Interviewer: The target is the CXXX repeat peptide modification system protein from Bacillota.

Target sequence: MNVKKIGKVNIGEKRAMEKIYNKRAALDELIFTICKESSPELYKKVSDDLNNAINEYNNWWKNISEKYNWIIGKDEYLILDFNTCDVIVEKLNSCENKI

Starting nanobody, numbered sequentially: QVQLQESGGGLVQAGGSLRLSCAASERLRFIDYMGWFRQGPGKEREFAAAIEWIGDDTYYADSVKGRFTISRDNDKNTVYLQMNSLKPDDTAVYYCAALRKKFGASGPGDGLPVYWGQGTQVTVSS

Designer: All structures and binding changes here come from a computer model's assessment of predicted interfaces, not from measurement.

Interviewer: F103N, in CDR3, would impair predicted recognition of the target. True?

Designer: Not true; predicted recognition improves greatly. Phe103 lies against the target's helical Lys62 and Ser65. Asn103 instead contacts Leu78 on a target strand and hydrogen-bonds to its backbone, which probably suits a small amide better than a ring. The pose shifts too, moving the binder's Ile54 from the target's Ile31 to the target's own Ile54. This becomes the working design.

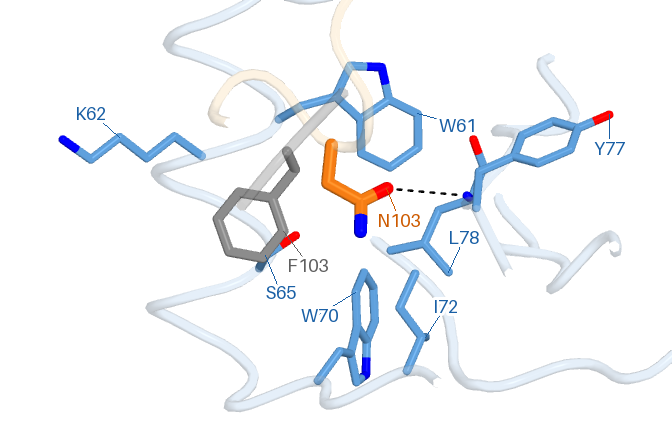
F103N, with the old side chain gray, the new one orange and target residues, including Lys62, Ser65 and Leu78, blue. These views use one predicted model apiece and draw its polar contacts as dashes; some don't hold up in repeat predictions, and the text doesn't count them.

Interviewer: Any predicted binding penalty from I31N in CDR1 together with N103I?

Designer: Yes, a large one. Binder residue 31 only grazes the target's Arg24 either way. Ile103 nestles against the target's Trp61, Ile72 and Leu78 but cannot make the side-chain hydrogen bond. The binder's Phe30 also loses a backbone hydrogen bond to the target's Asp28. Either mutation could be responsible, and neither stays.

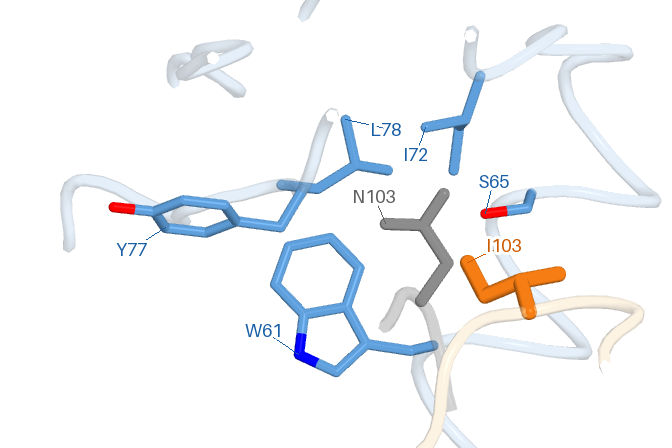
N103I near the target's Trp61, Ile72 and Leu78.

Interviewer: With K102Y and L112V in CDR3, would the model have it lose grip?

Designer: Yes, its predicted grip loosens sharply, and no reliable pose emerges. Lys102 had hydrogen-bonded to the backbone of the target's Lys74, while Leu112 rested on the target's Tyr77 and Leu92. A rigid ring and a shorter branch may not reproduce those contacts.

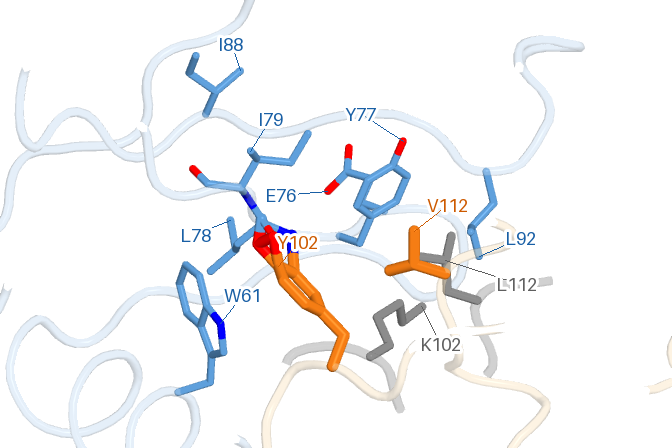
K102Y and L112V near the target's Glu76, Tyr77 and Leu92.

Interviewer: Would K101S with L112R leave it binding any differently from the working design?

Designer: Yes, more strongly in the prediction. Lys101 leans on the target's Asn58, whereas Ser101 hydrogen-bonds to it. Arg112 keeps leucine's contacts with the target's Tyr77 and Leu92, plausibly through its long hydrocarbon stem, and the binder's Asn103 gains the target's Trp61. I can't divide the credit, but both mutations enter the working design.

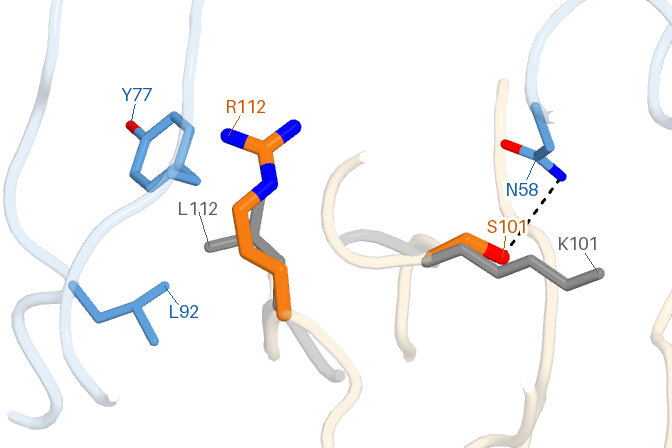
K101S and L112R with the target's Asn58, Tyr77 and Leu92.

Interviewer: N103F plus G111S, both in CDR3, would impair predicted recognition. True?

Designer: True, it is badly impaired. Phe103 gives up the target's Leu78 to sit on Trp61 and Lys62, and residue 111 has no stable contact before or after. The pose shifts, pulling the binder's Ile54 off the target's Leu50 and Ile54. This resembles the first mutant in reverse, so I suspect the phenylalanine, though serine could restrict the loop.

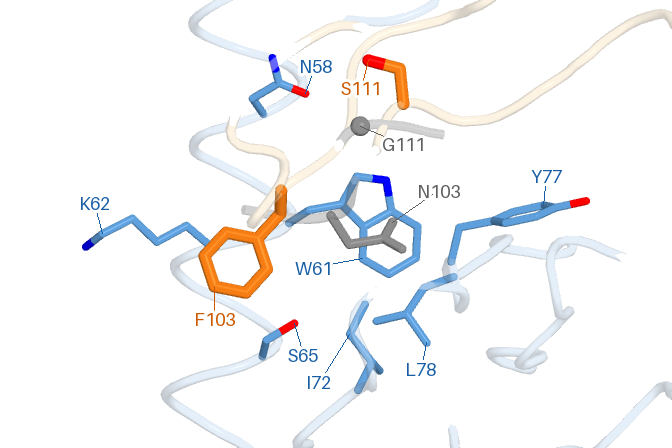
N103F and G111S near the target's Trp61, Lys62 and Leu78.

Interviewer: Is a penalty expected from F30N in CDR1 with S101K?

Designer: Yes, a heavy one, with no trustworthy pose. Phe30 had been sitting among the target's Tyr21, Arg24, Ala25 and Tyr57, a patch that asparagine is probably too small and polar to cover. Lysine replaces the serine that bonded to Asn58, but earlier designs docked with Lys101, making F30N the likelier cause.

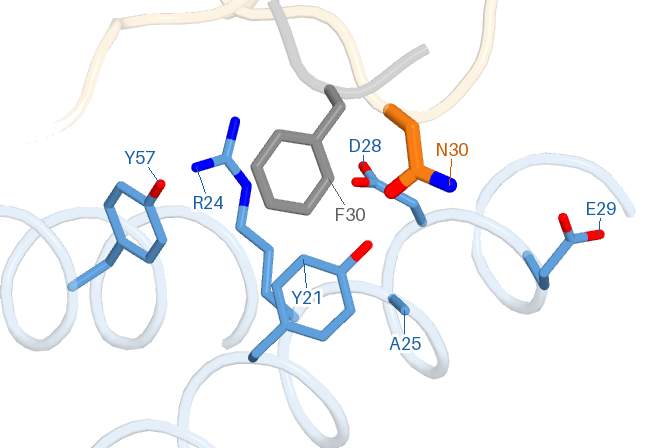
F30N among the target's Tyr21, Arg24, Ala25 and Tyr57.

Interviewer: If the mutant with R27V in CDR1 and P113Y in CDR3 were made, would it lose grip?

Designer: Yes, the model expects a far looser grip and can't place the binder confidently. Arg27 had formed a salt bridge with the target's Glu29 and lain against Phe32; valine has neither the charge nor the reach. Pro113 had touched the target's Leu92, and replacing it may also reshape the loop.

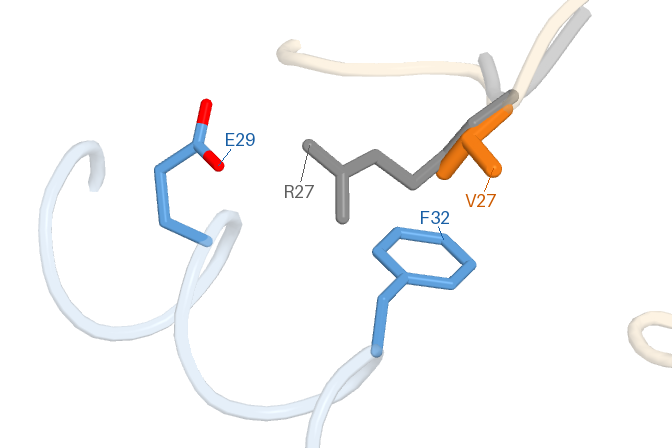
R27V laid onto the earlier design's pose, beside the target's Glu29 and Phe32.

Interviewer: Would R27L with I31S change binding relative to the working design?

Designer: Yes, predicted binding is much weaker, again without a dependable pose. Leucine might cover the target's Phe32, but it cannot pair with Glu29. The binder's Ile31 hardly meets the target's Arg24, so any cost from serine may lie in the shape of CDR1.

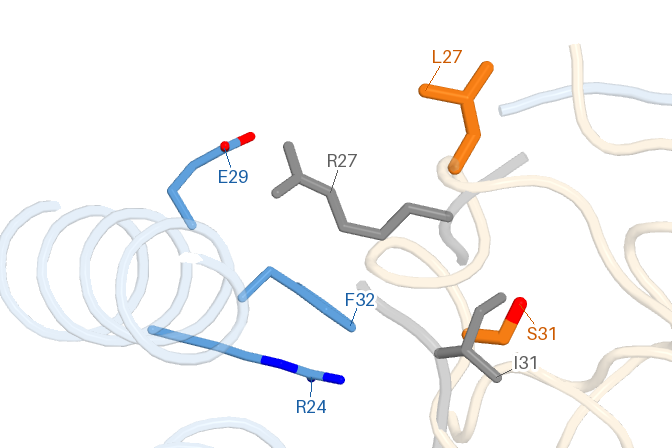
R27L and I31S laid onto the earlier design's pose, near the target's Arg24, Glu29 and Phe32.

Interviewer: R29N with I31D, both in CDR1, would impair predicted recognition. True?

Designer: True, severely, and the pose is unresolved. The binder's Arg29 had a salt bridge to the target's Glu29, which asparagine cannot form. Asp31 replaces a marginal contact with Arg24 and adds negative charge near the target's Asp28 and Glu29. Electrostatics may explain it, but the two mutations aren't separated.

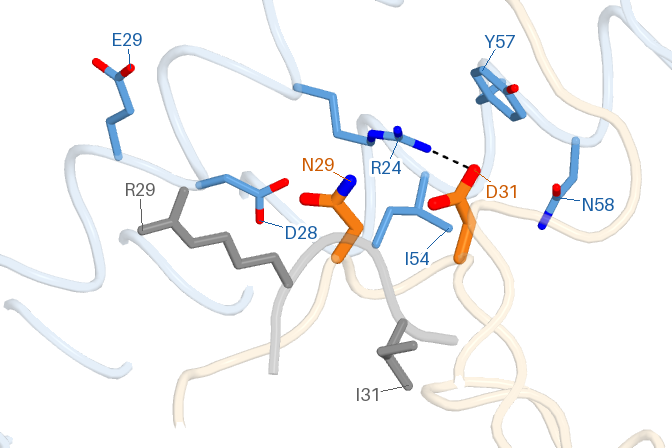
R29N and I31D near the target's Arg24, Asp28 and Glu29.

Interviewer: Does the model see a penalty from S101G with Y115F in CDR3?

Designer: Yes, a clear one. Gly101 merely brushes the target's Asn58, where serine had a hydrogen bond. Residue 115 stays peripheral, skimming the target's Ile99 instead of Asn97. The binder's Lys102 also loses a hydrogen bond to the target's Gly73 backbone. Glycine may make the loop too flexible, though that is only an inference.

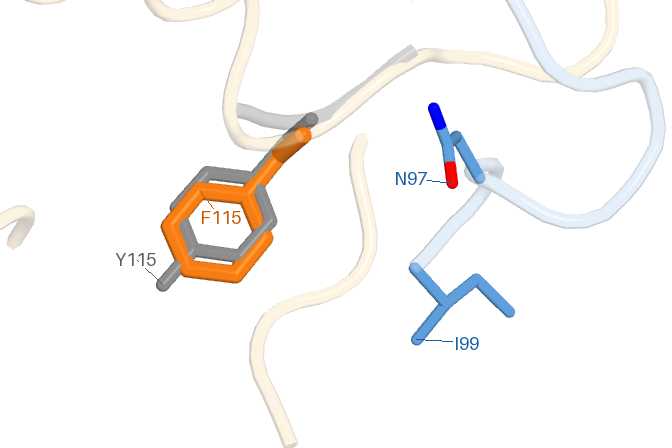
Y115F beside the target's Asn97 and Ile99.

Interviewer: Would a D32L mutant, in CDR1, lose grip on the target?

Designer: Yes, its predicted grip loosens greatly. Asp32 makes a salt bridge with the target's Arg24 and a hydrogen bond to Asn58; leucine trades both for contact with the target's Ile54. The pose shifts, and the binder's Phe30 leaves the target's Tyr57. New polar contacts elsewhere, including a salt bridge from the binder's Asp56 to the target's Lys36, don't compensate. Since this mutation stands alone, it is good evidence that the aspartate matters.

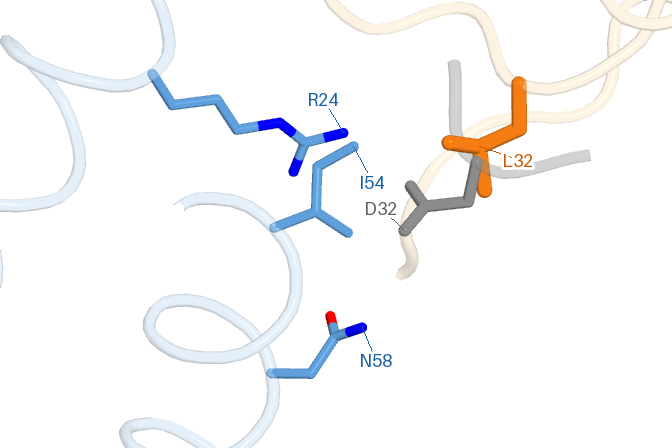
D32L with the target's Arg24, Ile54 and Asn58.

Interviewer: Would N103I by itself bind any differently from the working design?

Designer: Yes, more weakly, the model says. Isoleucine keeps the target's Trp61 and Leu78 and adds Ile72, but forfeits the hydrogen bond to Leu78's backbone. The neighboring Lys102 loses its bond to the target's Lys74 backbone as well. Extra hydrophobic contact apparently doesn't repay the polar fit here, so Asn103 stays.

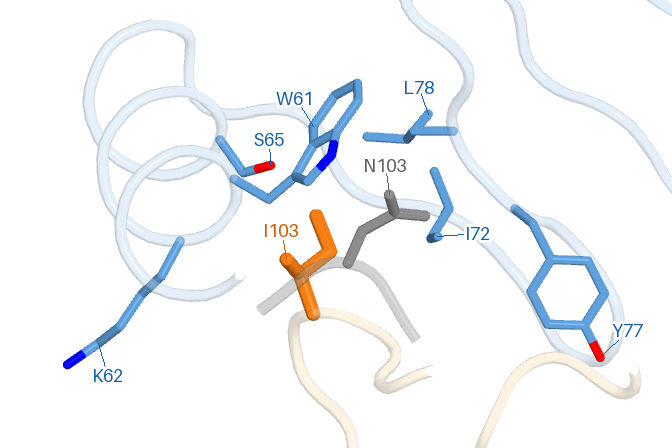
N103I beside the target's Trp61, Ile72 and Leu78.

Interviewer: G55F, in CDR2, would impair predicted recognition. True?

Designer: True, and by a wide margin. Gly55 scarcely reaches the target's Asn51, while phenylalanine presses against it. However, the binder's Ile54 parts from the target's Ile54, and the binder's Asp32 loses its bond to Asn58. The ring may prop the surfaces apart, or the loop may need glycine's backbone freedom.

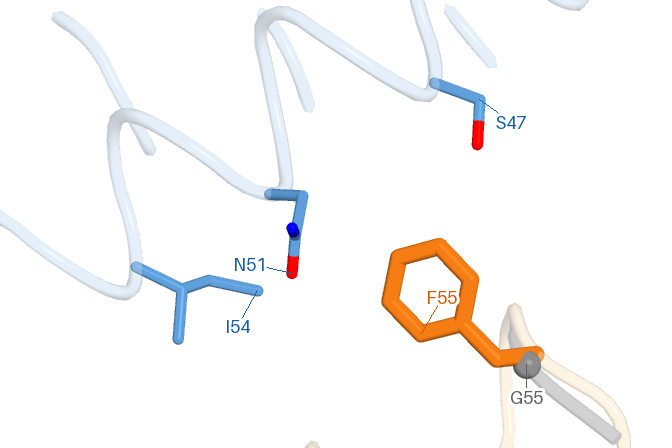
G55F, with the old binder laid onto the new pose, near the target's Ser47, Asn51 and Ile54.

Interviewer: Any predicted penalty from S101D with V114I in CDR3?

Designer: None; it's a bonus, and both join the working design. The contacts don't explain it. Asp101 only grazes the target's Asn58, and residue 114 has no lasting contact as valine or isoleucine. Hydrogen bonds from the binder's Asp32 to Asn58 and Lys102 to Gly73 even disappear. Evidently serine's bond to Asn58 isn't essential.

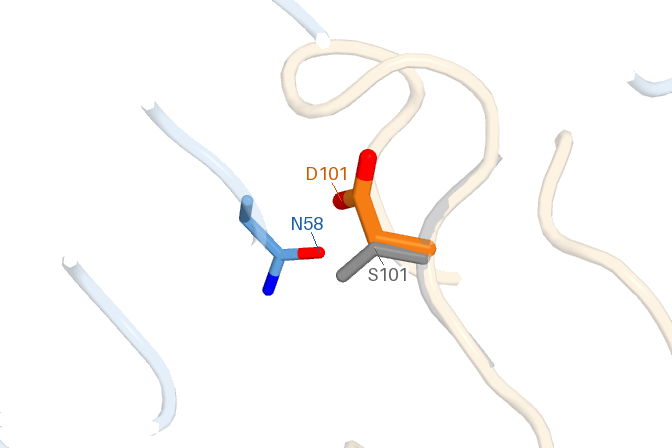
S101D beside the target's Asn58.

Interviewer: If the R27D and F30L mutant were made, would it lose grip?

Designer: Yes, the predicted grip slackens drastically, leaving no convincing pose. Arg27 had been lying on the target's Phe32, and aspartate is both shorter and opposite in charge, near an acidic stretch. Leu30 remains hydrophobic but may be unable to span the target's Tyr21, Arg24, Ala25 and Tyr57 as the ring does.

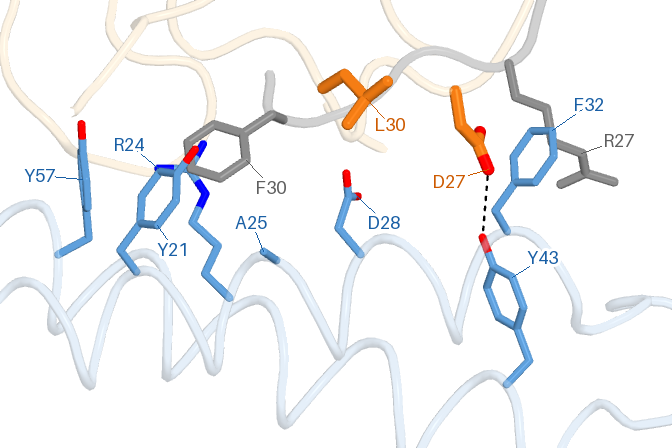
R27D and F30L near the target's Tyr21, Arg24, Phe32 and Tyr57.

Interviewer: Would R29Y with F30I bind any differently from the working design?

Designer: Yes, far more weakly by prediction, with its placement uncertain. Arg29 rests on the target's Phe32 in the working design, and tyrosine removes its charge. Isoleucine puts a branched side chain where Phe30's flat ring fitted. Every replacement of Phe30 has fared poorly, though always alongside another mutation.

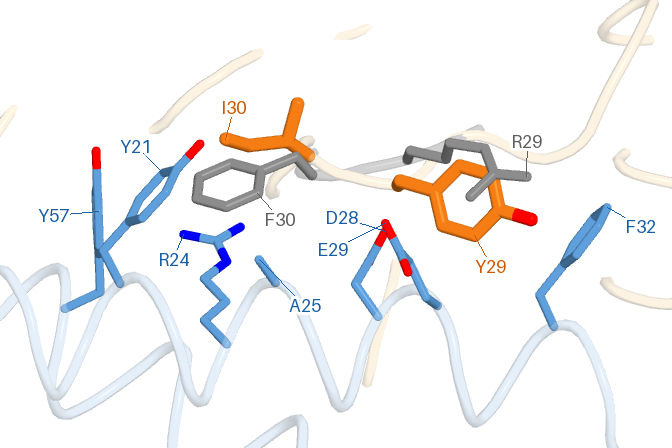
R29Y and F30I laid onto the earlier design's pose, near the target's Tyr21, Phe32 and Tyr57.

Interviewer: G55L with N103F would impair predicted recognition. True?

Designer: True, strongly, and the model settles on no pose. Leucine adds bulk where Gly55 just meets the target's Asn51, and phenylalanine replaces the asparagine that touches Leu78. Both echo earlier setbacks, so either could contribute.

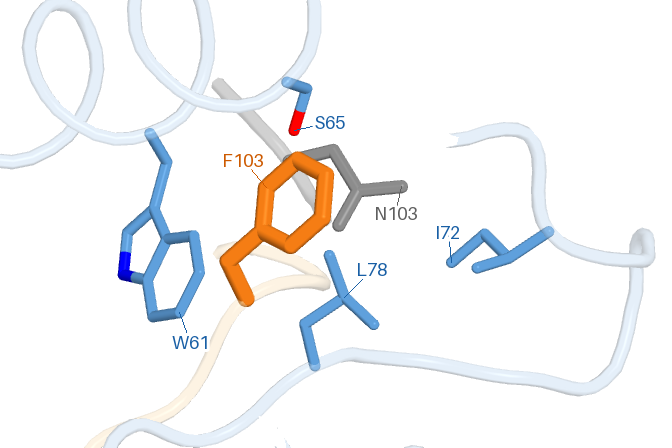
N103F laid onto the earlier design's pose, near the target's Trp61, Ser65, Ile72 and Leu78.

Interviewer: Which design comes out best overall?

Designer: The one carrying K101D, F103N, L112R and V114I relative to the start. Its modelled interface is confident, and its predicted binding is far better.

Final sequence: QVQLQESGGGLVQAGGSLRLSCAASERLRFIDYMGWFRQGPGKEREFAAAIEWIGDDTYYADSVKGRFTISRDNDKNTVYLQMNSLKPDDTAVYYCAALRDKNGASGPGDGRPIYWGQGTQVTVSS

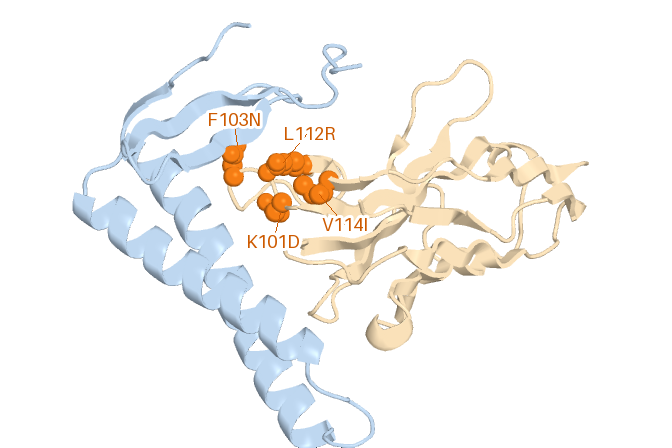
The final complex, with the target pale blue, the binder pale orange and side chains that differ from the start as orange spheres.

Interviewer: What does this target want from a binder?

Designer: On the target's helices, the predictions favor an aromatic ring at binder position 30, covering Tyr21, Arg24, Ala25 and Tyr57, and an aspartate at 32 pairing with Arg24. They favor long, positive side chains at 27 and 29, which end up against the target's Phe32 after earlier pairing with Glu29. In CDR2, the binder's hydrophobic Ile54 sits on the target's Leu50, Asn51 and Ile54, with glycine preferred next door.

Along the target's strand, they favor a small polar asparagine at 103 beside Leu78, although its hydrogen bond is absent from the final model. Lys102 bonds to the target's Lys74 backbone, and Arg112 covers Tyr77 and Leu92 while hydrogen-bonding to Tyr77. Support for Asn103, Asp32 and Gly55 is firmest, since each was compared through a single mutation; the other preferences rest on paired mutations or contacts alone.

The predictions argue against bulk at 55, hydrophobic replacements at 32 or 103, and stripping CDR1 of its arginines or its phenylalanine. A new hydrophobic contact tends not to help when it displaces a polar one or disturbs the neighboring fit.